Biochemist: What are the two sequences?

Structural biologist: The target is an acylphosphatase from an Acidobacteriota bacterium: MRIQAKHIIVHGRVQGVGFRYFVRDAAARLELAGDVRNRPDSTVEIVVEGPPGPVGEFVREVGRGPALARVERLDVDDLPAGGNYRSFTIEGR

The starting minibinder is: MSELLKQKVKVPIPLAFLFNMDDENLDKVMEAVDKAIKYPNEAPKEPGEIIITGKLASAIKFIIDMIEEELKKHPDKKKAKEVIEKLKAILSQ

Predicted structure:
Amino acid sequence: MRIQAKHIIVHGRVQGVGFRYFVRDAAARLELAGDVRNRPDSTVEIVVEGPPGPVGEFVREVGRGPALARVERLDVDDLPAGGNYRSFTIEGR
Amino acid sequence: MSELLKQKVKVPIPLAFLFNMDDENLDKVMEAVDKAIKYPNEAPKEPGEIIITGKLASAIKFIIDMIEEELKKHPDKKKAKEVIEKLKAILSQ
């Protein structure tokens, strides 16, 4: 099983609602690496890396979001899997 | 045909697909894949709820992975198996 990487932009009511902590928790449960950060345009940006099955489940979790969030759209792009991540972290502010 | 699989596409699927892989949402996913094959350089006309961007082969594999995870939980979904077979046939070209 090869690892894959995805770049995800989350649109909606997704900042200030505990979204980044929800995402980090989901990644930890699924043993995925990468990072999450808020963007100045009010979106949440995620890089996630790991096996295809868990990555797919992670996208389902992100689409649901925490109770106070309202996810309206996901933009999911491929990235080259580099193996550069050792854990999942919250980055920036 | 292998050049088709390497072409970058945008596949807009409904957000509901993540949570409800009924026959209607599965049909919408197949339609989105077919449109991405036919019109690979066009932006989606609808705002979309999940925009999967990448090489056609990668986007198809990602969709297959999500449906296979659903089938582990609900192995009696005949339409889901049918869609997987159609998607795999595209990958074999």

Biochemist: Where does it sit?

Structural biologist: The binder's second strand pairs with the target strand running through L74, V76 and D78. Its second and fourth helices lie against the target helix spanning P52 to R64. The structures are models, so every effect on binding is a prediction, not a measurement. Each mutant is compared with the incumbent, the best binder so far.

Biochemist: Take L18Y in the binder's second helix, with E70K in its fourth.

Structural biologist: Predicted binding is sharply reduced, and the mutant has no reliable placement. L18 originally rests on target R60 and hydrogen-bonds to it through the backbone, while E70 forms a salt bridge with it. Lysine would probably repel that arginine, but tyrosine's bulk may also contribute.

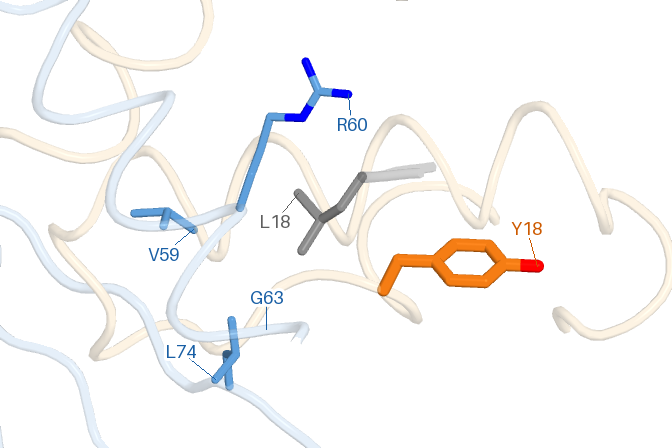
L18Y overlaid on the incumbent's pose near target V59, R60 and G63, with the old side chain gray, the new one orange and target residues blue. In every panel, a dashed line is a polar contact in that particular model; the text counts only contacts that most of the models share.

Biochemist: What about Q7K, in a loop?

Structural biologist: It is predicted to bind more weakly. Neither side chain holds a lasting contact with the target, so the contacts offer no explanation.

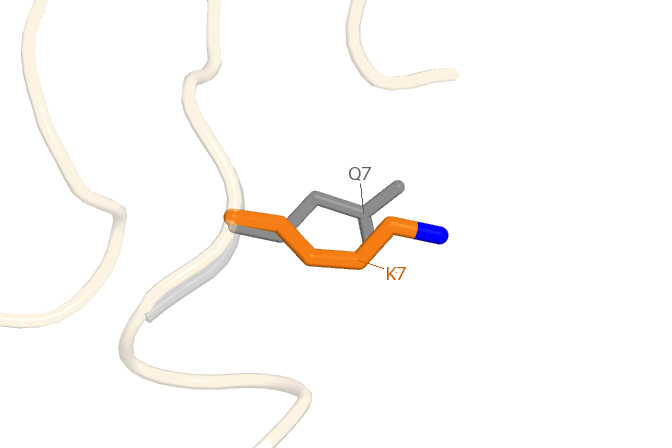
Q7K, with the old binder overlaid on the new pose and no target residue close enough to draw.

Biochemist: And L18Q?

Structural biologist: The modelled interface deteriorates. Glutamine lies against target R60 and G63 but lacks leucine's backbone hydrogen bond. Binder F19 loses target G63, though binder M66 reaches R60. Leucine's compact, nonpolar shape may suit this spot better.

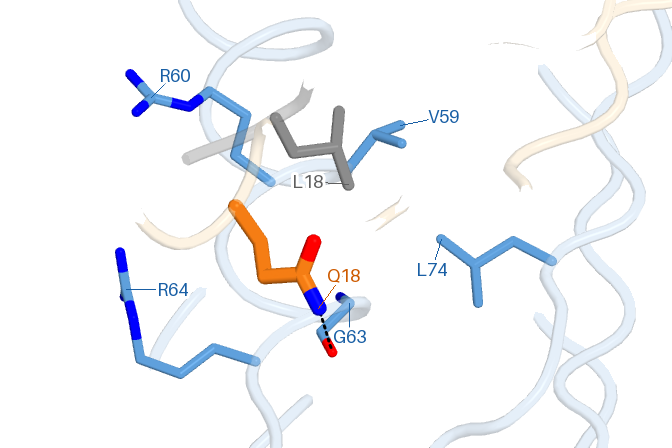
L18Q beside target V59, R60, G63 and R64.

Biochemist: I50K in the pairing strand, with E70L?

Structural biologist: Predicted binding drops steeply, with no dependable pose. I50 covers target L74 and V76, a greasy patch ill suited to lysine, and leucine cannot replace E70's salt bridge to target R60. Either change could be responsible.

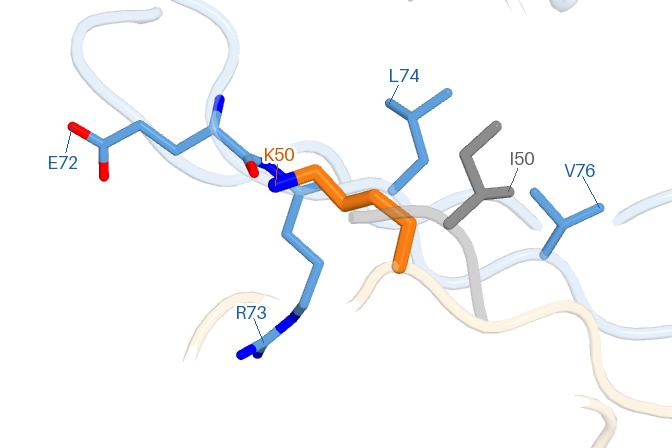
I50K overlaid on the incumbent's pose near target L74 and V76.

Biochemist: E49I in that strand, with F62A in the fourth helix?

Structural biologist: This mutant is predicted to bind more weakly. I49 keeps the backbone pairing with target L74 and adds contact with target R73. Alanine, however, gives up F62's packing against target K6, V59 and V76, plausibly leaving a hollow. Binder F19 gains target R60, but binder E70 loses its salt bridge and binder T53 its hydrogen bond to target D77.

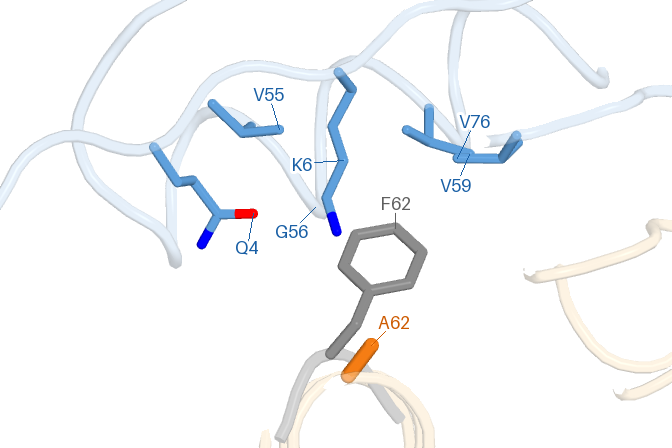
F62A facing target K6, V59 and V76.

Biochemist: Suppose L18Y is combined with its neighbor, F19S.

Structural biologist: The modelled interface deteriorates greatly. Y18 keeps the backbone hydrogen bond and touches target V59, R60 and G63, while serine abandons F19's contacts with target G63 and R64. Losing that ring is a plausible cause, though Y18 is not cleared.

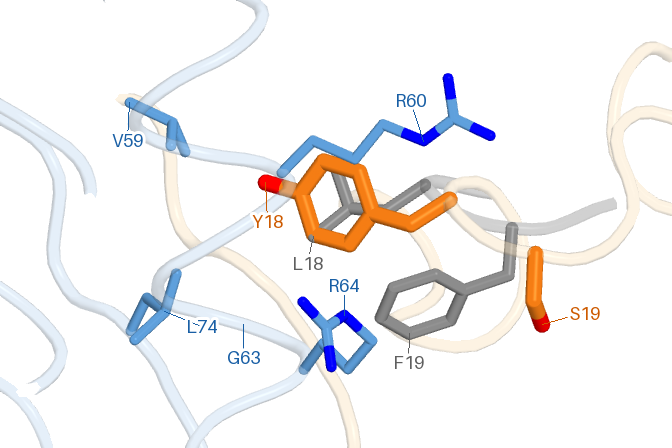
L18Y and F19S beside target V59, R60, G63 and R64.

Biochemist: How does F19Y fare?

Structural biologist: Predicted binding is improved, making this the incumbent. The ring still lies on target G63 and R64, and tyrosine adds a hydrogen bond to the G63 backbone. Binder M21 also reaches target R60. Glycine leaves the helix backbone exposed, which probably suits a flat ring with a polar tip.

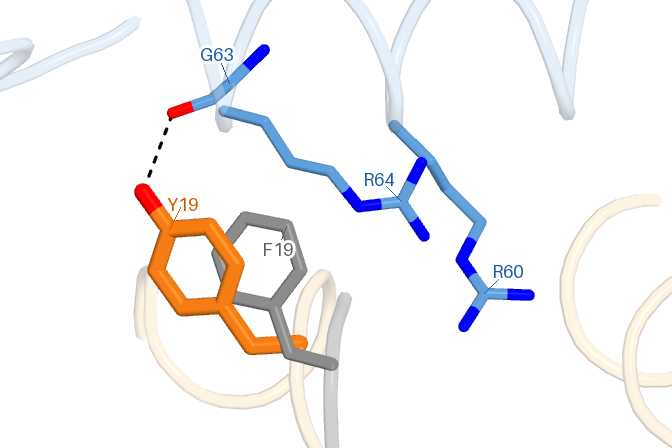
F19Y beside target R60, G63 and R64.

Biochemist: And F62M?

Structural biologist: It is predicted to bind much more weakly. Methionine retains target V59 and V76 but misses K6. Binder M66 gains target V59, while binder M21 loses R60. Hydrophobicity alone seems insufficient; the broad, rigid ring probably fills the space between target helix and sheet better.

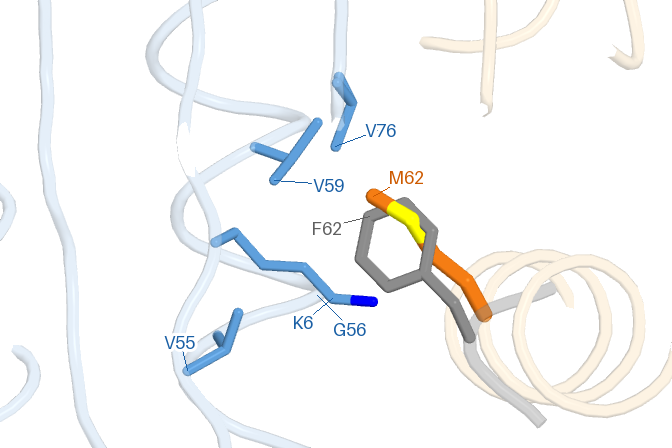
F62M facing target K6, V59 and V76.

Biochemist: What does I52N do in the pairing strand?

Structural biologist: It reduces predicted binding. Both side chains only graze target V76, but the surroundings shift. Binder T53 loses its backbone pairing with target D78, F62 loses target V76, and M21 loses target R60, against one new hydrogen bond from binder G54 to target D77. Isoleucine, a good strand former, may hold this segment in shape.

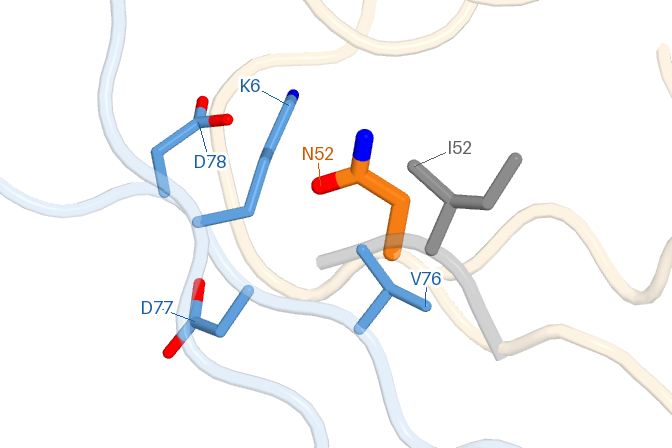
I52N near target V76, D77 and D78.

Biochemist: I50V, together with D65E in the fourth helix?

Structural biologist: The modelled interface improves, and both mutations carry forward. V50 still touches target L74, and E65 still touches target P52. Binder M66 gains target R60, although Y19 loses its hydrogen bond and binder E69 loses target G53. These conservative changes may let the binder settle better, but the contacts don't show which matters.

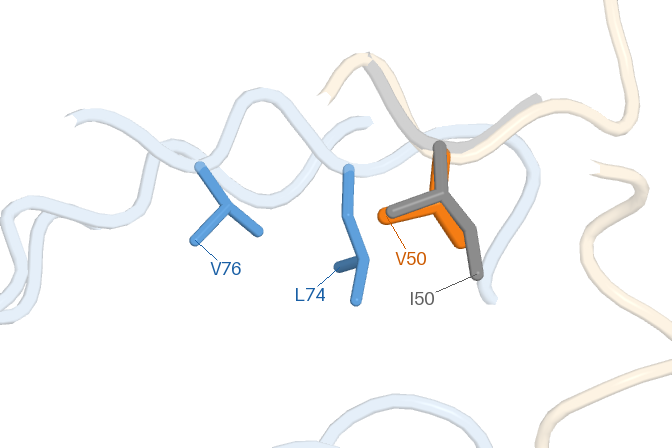
I50V beside target L74 and V76.

Biochemist: L15Y in the second helix, with S58K in the fourth?

Structural biologist: Predicted binding is greatly reduced, and the pose becomes uncertain. In the incumbent, L15 nestles against target V71 and E72, and S58 hydrogen-bonds to target D78. Lysine complements aspartate's charge, but either larger side chain might crowd the interface.

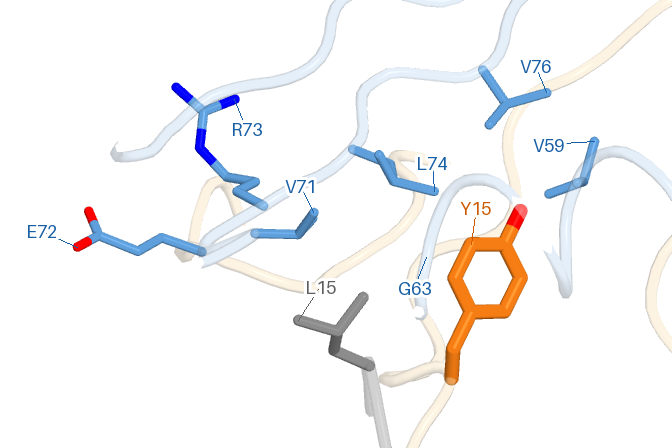
L15Y overlaid on the incumbent's pose near target V71, E72 and L74.

Biochemist: A43P in a loop, with V50I?

Structural biologist: The pair is predicted to bind more weakly. Position 43 makes no stable target contact either way, and I50 touches target L74 as valine does. Binder Y19 regains its hydrogen bond, while M66 loses target R60. That fits a preference for valine, though proline could also strain the loop.

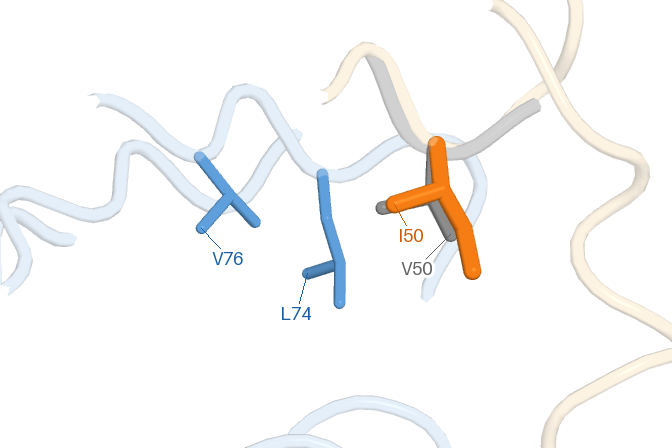
V50I beside target L74 and V76.

Biochemist: K55T in the second strand, with E69W in the fourth helix?

Structural biologist: This mutant is predicted to bind more tightly and becomes the incumbent. Position 55 only brushes target D78 before and after. E69 sits near the like charge of target E57, whereas tryptophan spreads across target L30, G53, P54 and E57. Trading repulsion for broad packing is the likely explanation, although K55T's share is unknown.

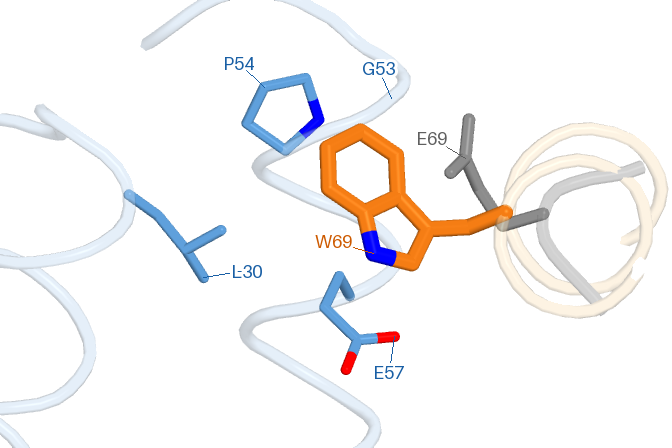
E69W against target L30, G53, P54 and E57.

Biochemist: What about reverting with E65D?

Structural biologist: Predicted binding is essentially unchanged, so E65 stays. The shorter aspartate keeps target P52 and lets go of G53, a contact that appears dispensable.

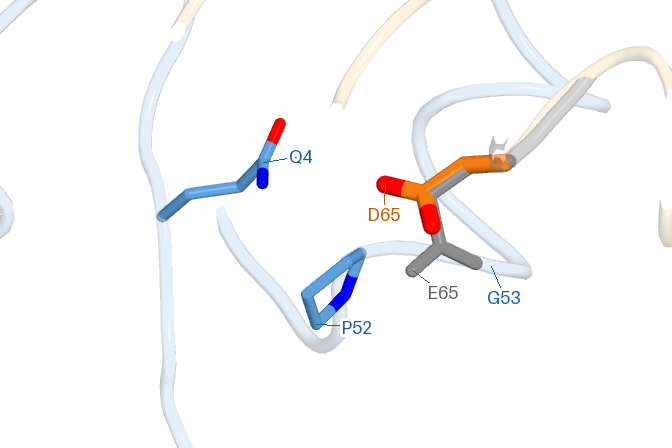
E65D near target Q4, P52 and G53.

Biochemist: V50I with S58T?

Structural biologist: The modelled interface deteriorates sharply. I50 touches target V76 as well as L74, T58 preserves the hydrogen bond to target D78, and binder F62 adds target V55 and G56. The extra contacts don't explain the loss, though two added methyl groups might disturb the fit.

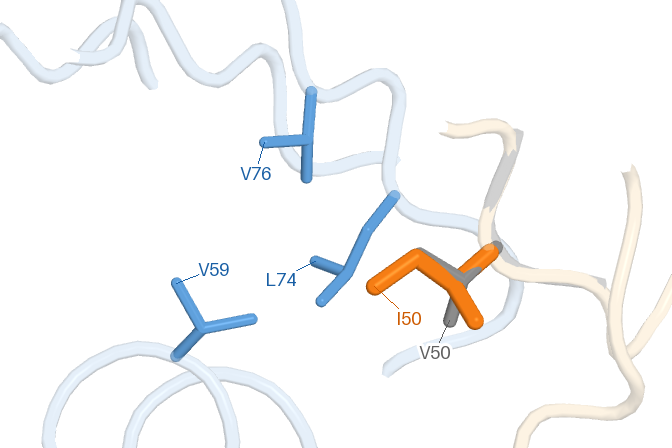
V50I near target V59, L74 and V76.

Biochemist: I52M with W69E?

Structural biologist: Predicted binding falls a long way. Glutamate surrenders tryptophan's packing and again faces negatively charged target E57. M52, like isoleucine, only skims target V76. Binder F62 shifts off V76 toward target V55 and G56, and L18 gains target V59. This supports tryptophan's value, though changing I52 may hurt too.

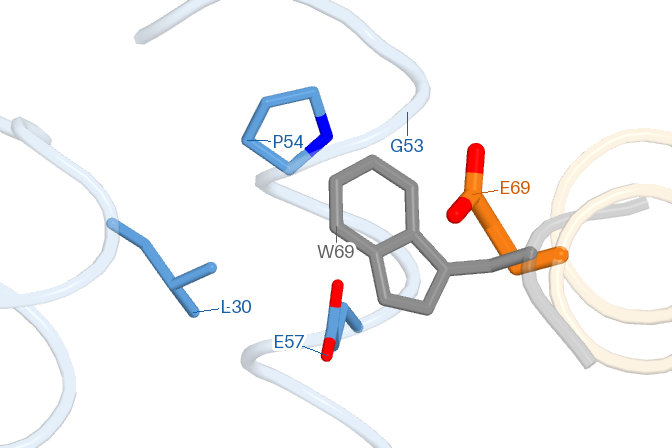
W69E near target L30, G53, P54 and E57.

Biochemist: K10S in the binder's first strand, with E65D?

Structural biologist: There is little change in predicted binding, and the incumbent stays. Position 10 has no persistent target contact with either residue. D65 again keeps only target P52, and binder I51 picks up target R73 without evident benefit.

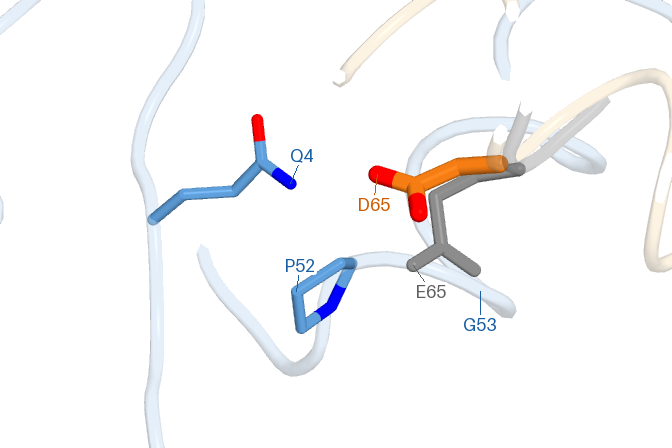
E65D beside target Q4, P52 and G53.

Biochemist: And S58T with E65D?

Structural biologist: Predicted binding is about the same, so neither is kept. T58 maintains the hydrogen bond to target D78, and D65 rests on target P52. Threonine is tolerated here, which suggests that its earlier loss came from V50I or from that combination.

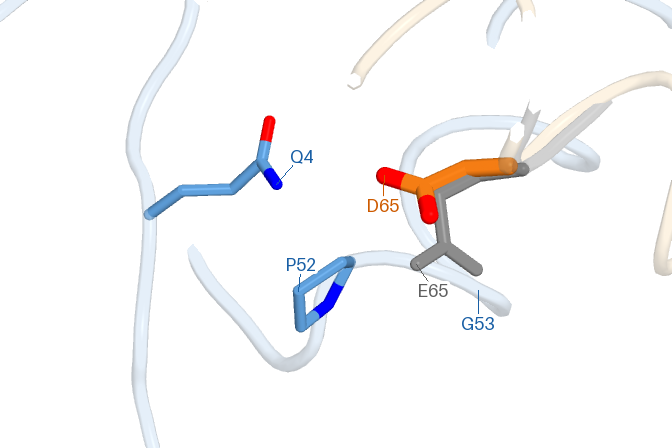
E65D near target Q4, P52 and G53.

Biochemist: Which design is best overall?

Structural biologist: The one carrying F19Y, I50V, K55T, D65E and E69W. It has a confidently modelled interface and is predicted to bind far more tightly than the start. Its sequence is: MSELLKQKVKVPIPLAFLYNMDDENLDKVMEAVDKAIKYPNEAPKEPGEVIITGTLASAIKFIIEMIEWELKKHPDKKKAKEVIEKLKAILSQ

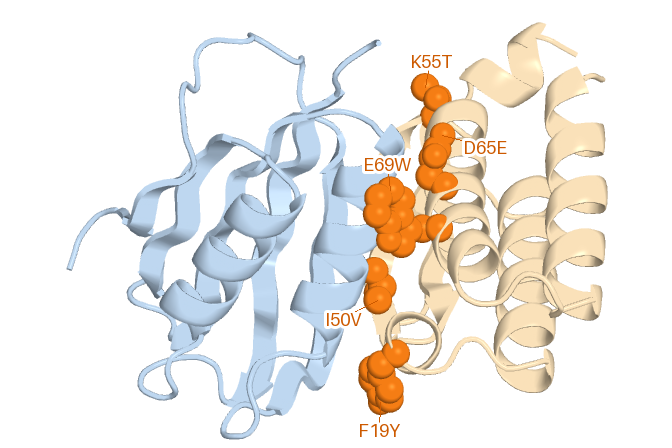
The whole final complex, with the target pale blue, the binder pale orange and side chains that differ from the start as orange spheres.

Biochemist: So what does this target want from a binder?

Structural biologist: The predictions favor backbone pairing through binder residues 48, 49, 51 and 53 along the target strand from E72 to D78. On that binder strand, they favor isoleucine at 52 and apparently valine at 50, against target L74. Aromatic rings cover the neighboring surface: binder Y19 by target R64, F62 across target K6, V59 and V76, and probably W69 over target L30, G53, P54 and E57.

The favored design also keeps leucines at 15 and 18, a small hydroxyl side chain at 58 for target D78, and salt bridges from binder E70 to target R60 and binder K73 to target E57. Those bridges are never tested in isolation. Binder position 65 accepts either acid.

The predictions argue against removing the rings, placing like charges beside target E57 or R60, and putting polar side chains at binder positions 18, 50 or 52. Added bulk at 15 or 18 is also suspect, since more contacts do not always mean tighter predicted binding.